# Mutating an antibody Fv against a heavy-metal-associated domain

The target was a heavy-metal-associated domain-containing protein from Bacillota.

Target sequence, possibly a single domain of the protein: MKRVIEVEGMCCKRCAERAERKLCLLDGVTGAKANFKKGIIFVETTLPDEALAACVTSAGFTVKAIRERRGIFS

Starting Fv, with heavy (H:) and light (L:) chains each numbered sequentially: VH: QVQLQQSGTELVMPGASVKMSCKASGYTFKNSSIHWVKQRPGQGLEWIGSIEIRSGSTSHNEKFKGKATLTVDESSSTAYMQLSSLTSEDSAVYFCSRSTPRSDAMDYWGQGTSVTVSS VL: DIVLTQSPAILSVSPGERVSFSCRASQNIQIFLHWYQQRTNESPRLIIKYAHLLSSGIPSRFSGSGSGTDFTLSINSVESEDIADYYCQQNRSLPYTFGGGTKLELK

A model of the two together, with the target as the first chain:
């Protein structure tokens, strides 16, 4: 249920905080952490990829890719 | 090519039942949900319910609970809707459509099945 | 049930004009709002997903905006093939509901 969102246009700490806040307001998101230096957002969610993409796009960023994180022990 | 092929036109008597089909092709059927939508002549769209293929779990608009029964035959990639105790209010076109785990939006639609309940 | 109110009922525009379709929800539906096009005697066709995302194969002249309760579908230069009925639909809460539709016609 952990997702990694690769983004463009998230250029500062305020941008990262805006992305985190918008994602955490969605029903079905239990956590979000953005790293603006790497251009990625980690999200804990059951929502479909396209719902996440729409939310991030509405915050003013471009979504490059969304992928799942697998468990480390495999 | 994703396709949803629906069964043909139904002309039925009041009080009868009909069972219509929605055959899916061009994608992995069991990883989807099939939605059913009603459209009366000159009117808008009304969501009836949906069935998640893998689990068989259904959701209904309360208005249609007891009226519409949703089932699936996974081996034939076919979803079914049965309408019971038909009245003239049930005369409409009925669409099936799909959604997938990537998106909950209804991205592909069947051509519709027209039901006419004789008065 | 969540009521979606579309306005106006009919939009009449000249080719090449910009047009906007309004959809208002009776309660907060966040981004869980989708737009469909239905031409005469055809099935609905998904245009916009989650208020903003253009569906595959839909021309870039279509766009969506809004969140919460107020949503807009826009066509920045109307073409004759765009003559259709347009519906918004929410899937935030069961039962899923559609707006009453807006008919687009050309002058």

All structures and outcomes here were computed rather than measured, and real binding may differ.

## 1. L:F32L and L:Y50L

The first variant replaced two aromatic residues with leucine. L:F32, in CDR-L1, rested against target loop residue L47, while L:Y50, in CDR-L2, lay across helical residues E50, A51 and A54 of the target. The variant was expected to bind far less tightly than the baseline, which at this stage was the starting design.

It could not be placed reliably on the target, so no new contacts could be read. Leucine is hydrophobic but lacks the broad face of a ring, and probably covered this surface less well. The two mutations could not be judged separately.

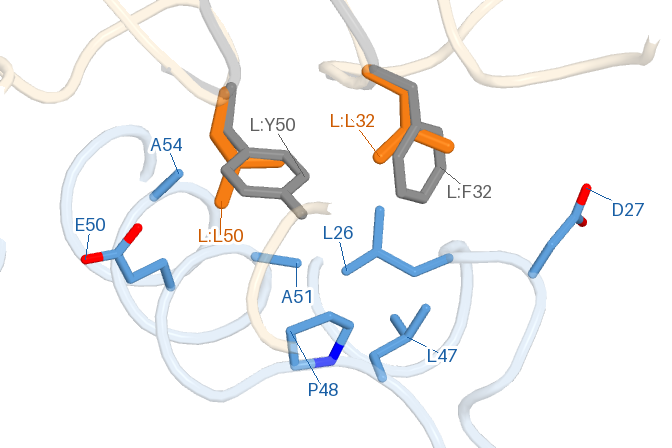
L:F32L and L:Y50L laid onto the baseline pose near target L47, E50, A51 and A54, with old side chains in gray, new ones in orange and target residues in blue. In every panel, a dashed line is a polar contact in that particular model; the text follows the consensus of the predictions, so the two can differ.

## 2. H:S99D

H:S99, near the start of CDR-H3, had no consistent contact with the target. With aspartate in its place, the binder appeared in the prediction to fall far short of the baseline.

No dependable binding arrangement emerged. A lost contact could not explain this, but a charge at the base of the loop may have disturbed its shape or been unwelcome facing an acidic target patch.

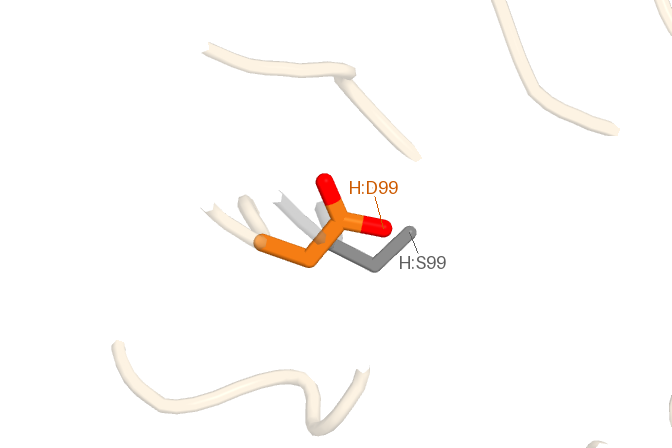
H:S99D, with no target residue close enough to be drawn.

## 3. L:Q30R and L:K49H

L:Q30, in CDR-L1, hydrogen-bonded to the backbone of target L25 and D27 and leaned on L26. The framework residue L:K49 lay against target E50 and formed a salt bridge with it. Changing them to arginine and histidine gave a predicted binding much looser than the baseline's.

The position of the complex was again uncertain. Histidine is shorter than lysine and mostly uncharged at neutral pH, while arginine lacks glutamine's ability to both donate and accept hydrogen bonds. Either change could have been responsible.

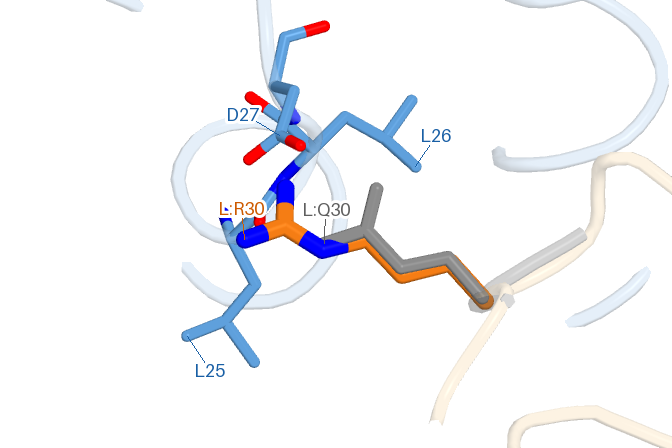
L:Q30R laid onto the baseline pose beside target L25, L26 and D27.

## 4. H:K30T

H:K30, in CDR-H1, made no lasting contact with the target. Against the baseline, H:K30T was a likely tie on predicted binding, and it was not kept.

Threonine also stayed clear of the target, suggesting that neither the length nor the charge of this lysine mattered much.

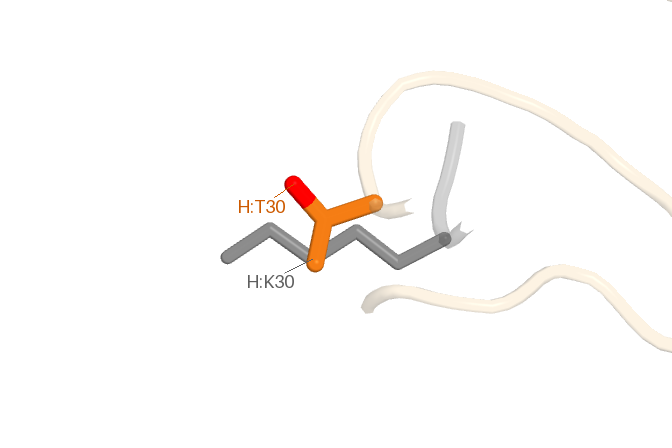
H:K30T, with no target residue within drawing range.

## 5. L:A51D

L:A51 sat in CDR-L2 between the contacting residues L:Y50 and L:H52, without engaging the target itself. The L:A51D variant was expected to bind far more tightly than the baseline, and it became the new baseline.

The aspartate made no steady contact either, but neighboring L:H52 gained a hydrogen bond to target T57. The effect was plausibly indirect: aspartate can stabilize tight turns, and may have set this short loop in a better position against the helix.

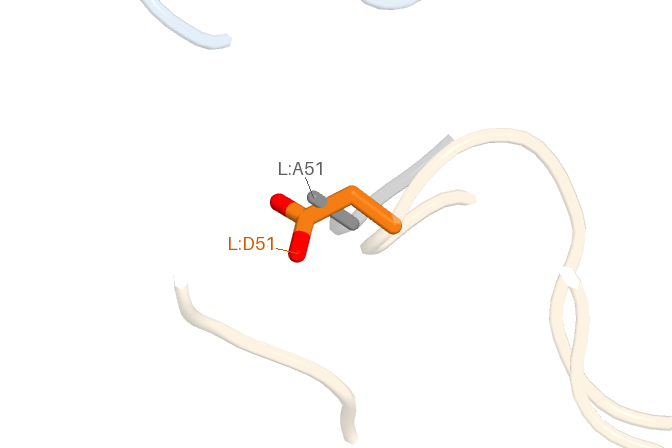
L:A51D, with no target residue near enough to appear.

## 6. H:D104N and L:L53I

In the new baseline, H:D104 of CDR-H3 rested on target P48, and L:L53 of CDR-L2 touched target E50 and A54. With asparagine and isoleucine in these places, the binder appeared to underperform the baseline in the model.

H:N104 only grazed P48, and L:I53 kept A54 but lost E50. Isoleucine branches closer to the backbone than leucine, which may have shortened its reach along the helix. Both contacts thinned, so neither mutation could take the blame alone.

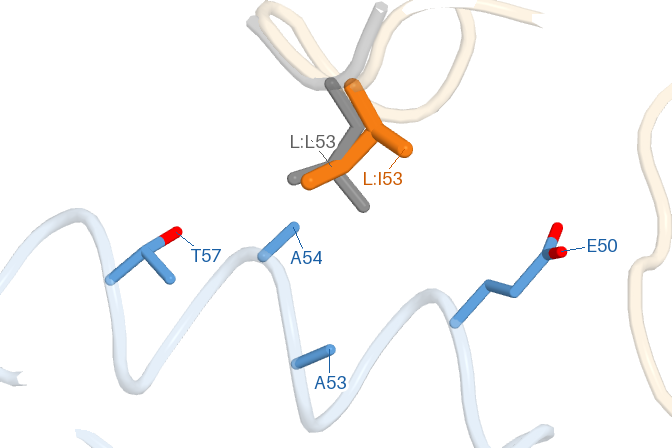
L:L53I beside target E50, A53, A54 and T57.

## 7. H:R102K and L:Y50R

H:R102, in CDR-H3, hydrogen-bonded through its backbone to the backbone of target D49 and E50, and formed a salt bridge with D49. L:Y50 still covered target E50, A51 and A54. The variant with lysine and arginine at these positions came out as likely to be much looser than the baseline.

The prediction settled on no trustworthy complex. Lysine preserves charge and could in principle keep the backbone bonds, whereas arginine at L:50 puts a charge over two alanines. That made the tyrosine the stronger suspect, in keeping with variant 1, although it was never mutated alone.

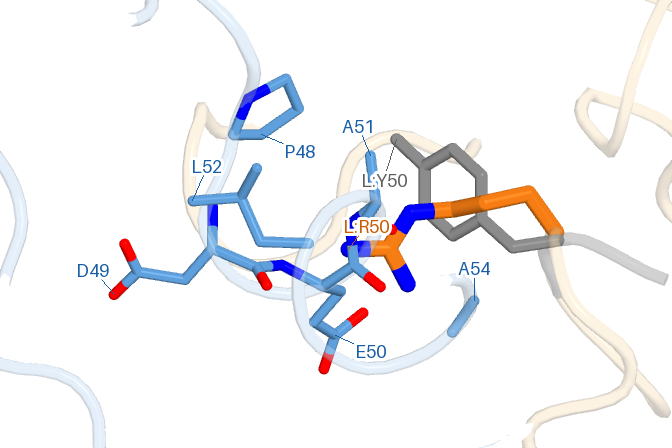
L:Y50R laid onto the baseline pose near target P48, D49, E50, A51 and A54.

## 8. H:D104A and L:I31L

H:D104 touched target P48, while L:I31 of CDR-L1 sat in a nonpolar patch formed by target L26, A51, A54 and C55. Against the baseline, H:D104A with L:I31L likely tied on modelled binding, and the pair was not adopted.

Alanine hardly reached P48, and leucine held L26, A54 and C55 while giving up A51. Unless the mutations offset each other, the patch accepted another aliphatic side chain of the same size, and the P48 contact was dispensable. That would point toward L:L53I as the costlier mutation in variant 6.

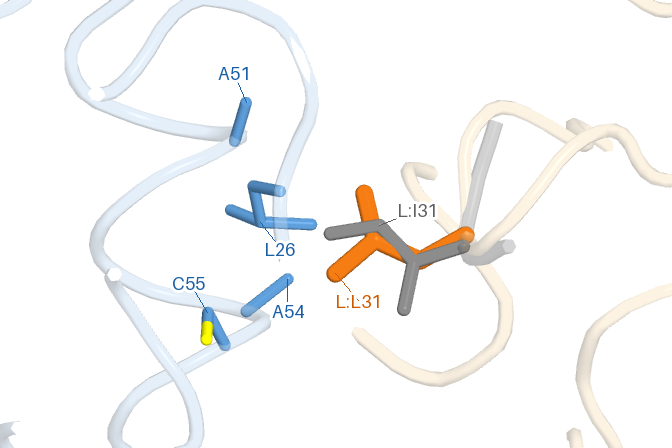
L:I31L among target L26, A51, A54 and C55.

## 9. H:S103N and L:K49R

Both original residues lay against target E50: H:S103 of CDR-H3 offered a hydrogen bond, and L:K49 a salt bridge. The asparagine and arginine variant was expected to bind about as well as the baseline, which stayed unchanged.

H:N103 remained against E50 without the hydrogen bond, while L:R49 kept both the contact and the salt bridge. Arginine, long and positive like lysine, seemed able to do the same job. The serine's hydrogen bond appeared expendable, at least alongside that arginine.

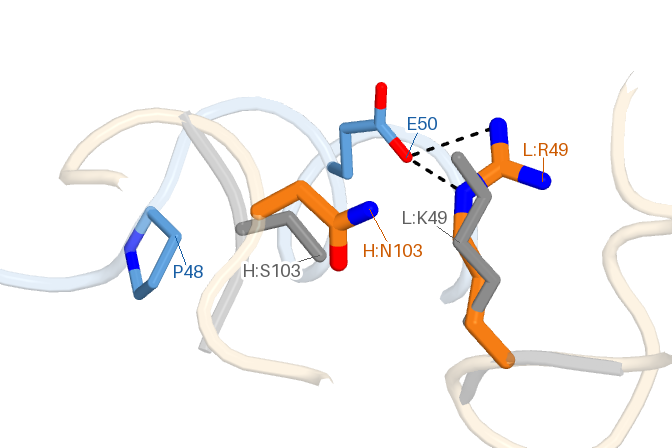
H:S103N and L:K49R near target P48 and E50.

## 10. L:Q30N and L:I31V

Each of these mutations shortened a CDR-L1 side chain by one carbon. L:Q30 had reached the backbone of target L25 and D27 and touched L26, while L:I31 had covered target L26, A51, A54 and C55. With both in place, the binder appeared to trail the baseline by a wide predicted margin.

Asparagine still touched L26 but lost the backbone hydrogen bonds, and valine retained only A54. L:F32 picked up a contact with target A51, while L:H52 lost a hydrogen bond to the backbone of target A54. Similar chemistry apparently could not make up for lost reach, though each mutation's share was unknown.

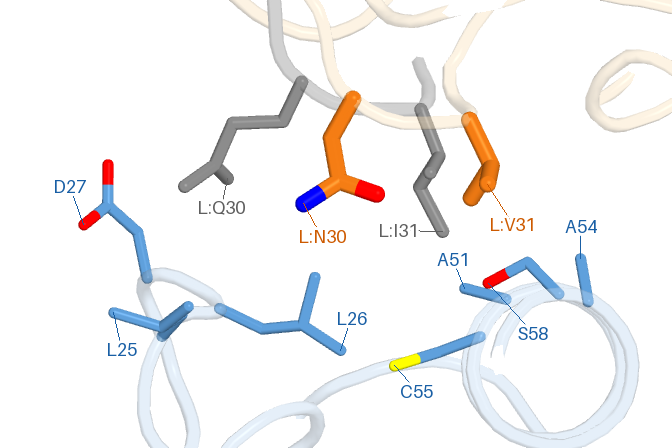
L:Q30N and L:I31V near target L25, L26, D27, A51, A54 and C55.

## 11. H:D107G

H:D107, near the end of CDR-H3, had no persistent target contact. Its replacement by glycine was predicted to leave the binder looser than the baseline.

Glycine made no contact either, so the interface offered no direct explanation. Aspartate here often helps support the base of CDR-H3, and glycine may have left the loop too mobile.

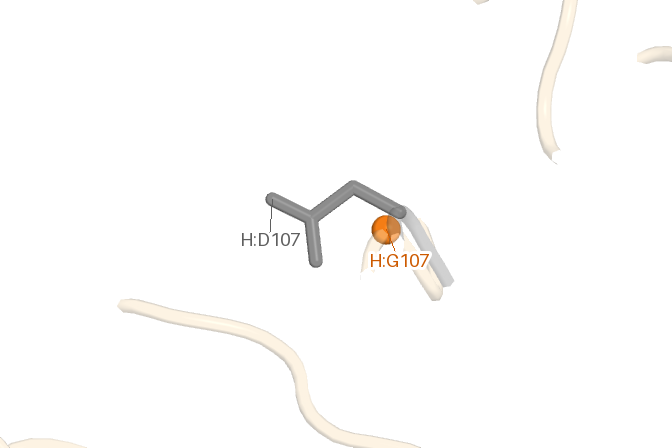
H:D107G, with no target residue close enough to be shown.

## 12. H:I34N and H:S57K

Neither H:I34 in CDR-H1 nor H:S57 in CDR-H2 touched the target consistently. Against the baseline, H:I34N with H:S57K likely won on predicted binding, and both mutations were carried forward alongside L:A51D.

Neither new residue engaged the target, and H:R102 actually lost its salt bridge to target D49. The contacts did not explain the gain, and neither mutation could be credited alone.

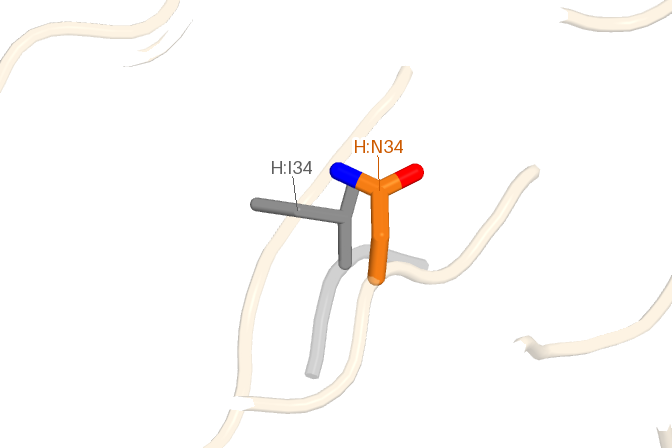
H:I34N, with no target residue in drawing range.

## 13. H:T100N

H:T100 lay in CDR-H3 just ahead of the contacting residues, with no steady contact of its own. The H:T100N variant was expected to bind much less tightly than the baseline.

Asparagine also stayed off the target, but H:D104 lost its contact with target P48 and H:R102 regained the salt bridge to target D49. These shifts suggested a change in loop shape, perhaps because the branched threonine had braced it. Together with variant 12, they showed that the D49 salt bridge was a poor guide to the outcome.

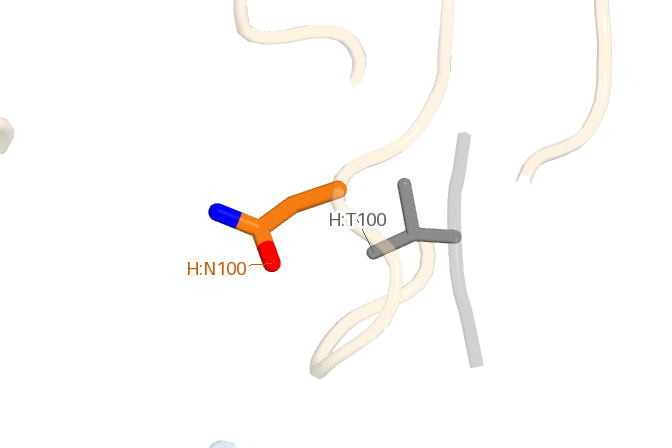
H:T100N, with no target residue near enough to be drawn.

## 14. H:S103G

H:S103 lay against target E50 and hydrogen-bonded to it. With glycine in its place, the binder appeared in the model to perform far below the baseline.

Glycine only brushed P48 and E50. Since asparagine had been tolerated without the hydrogen bond in variant 9, the likelier causes were the missing side-chain contact and the extra backbone flexibility.

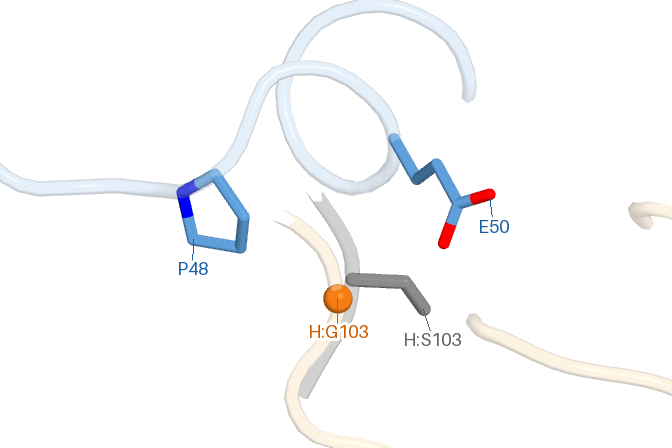
H:S103G beside target P48 and E50.

## 15. L:K49I

L:K49 ran alongside target E50 and paired with its negative charge. Isoleucine here gave a binder predicted to be far looser than the baseline.

No reliable placement on the target was found. This single mutation fitted the earlier paired ones: arginine had been tolerated, while the histidine variant had fared badly. E50 seemed to need a long, positively charged partner.

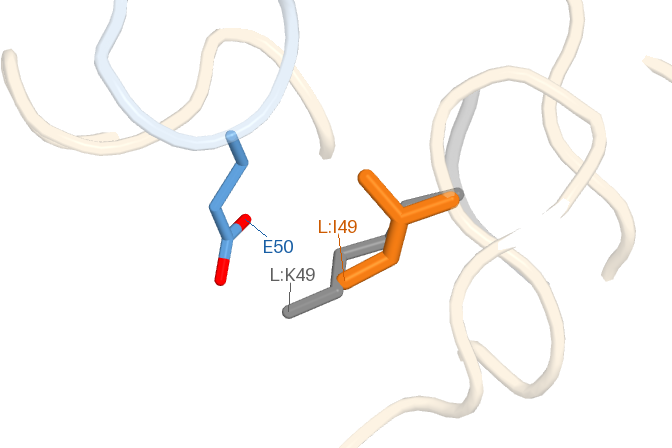
L:K49I next to target E50.

## 16. L:F32I

L:F32 rested against target L47. Against the baseline, L:F32I likely lost heavily on predicted binding.

Isoleucine held no steady target contact, and the damage spread. L:Q30 lost its hydrogen bond to the backbone of target D27, L:I31 lost target L26, and H:D104 lost target P48. The ring probably helped seat the surrounding loops as well as covering L47, a role that neither aliphatic replacement appeared to fill.

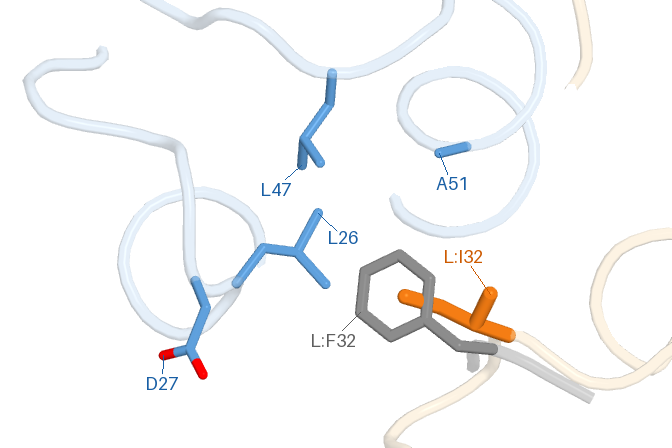
L:F32I near target L26, D27, L47 and A51.

## The final design and what the target favors

The best design was variant 12, carrying L:A51D, H:I34N and H:S57K. It was predicted to bind far better than the starting design, with moderate confidence in the modelled interface.

Final sequence: VH: QVQLQQSGTELVMPGASVKMSCKASGYTFKNSSNHWVKQRPGQGLEWIGSIEIRSGKTSHNEKFKGKATLTVDESSSTAYMQLSSLTSEDSAVYFCSRSTPRSDAMDYWGQGTSVTVSS VL: DIVLTQSPAILSVSPGERVSFSCRASQNIQIFLHWYQQRTNESPRLIIKYDHLLSSGIPSRFSGSGSGTDFTLSINSVESEDIADYYCQQNRSLPYTFGGGTKLELK

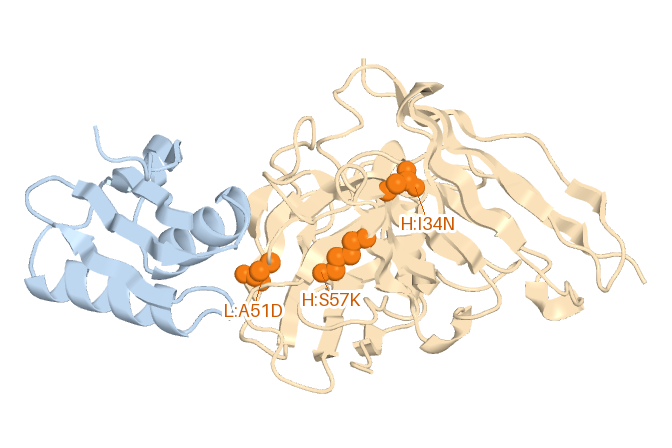
The final complex, with the target in pale blue, the binder in pale orange and side chains that differ from the start as orange spheres.

The predictions favored a long positive side chain at L:49, lysine or arginine, to meet target E50. They also favored a small polar side chain at H:103 against that glutamate, beside the backbone hydrogen bonds from H:R102 to target D49 and E50.

On the nonpolar surface, they favored phenylalanine at L:32 against target L47, and isoleucine or leucine at L:31 against target L26 and C55. Tyrosine at L:50 and leucine at L:53 along the helix, and glutamine at L:30 reaching the target backbone, also looked worth keeping, though that evidence came from paired mutations. L:H52 hydrogen-bonded to target A54 and T57, and L:R92 paired with target D27, but neither was mutated.

The predictions disfavored shortening the CDR-L1 contact residues, replacing the aromatic rings, removing the charge at L:49, and introducing glycine at H:103 or H:107. Changes at H:99 and H:100 were also costly despite making no direct contact. All the retained mutations lay outside the contact surface, so the predictions favored preserving the main contacts while adjusting the residues around them, most clearly with aspartate at L:51.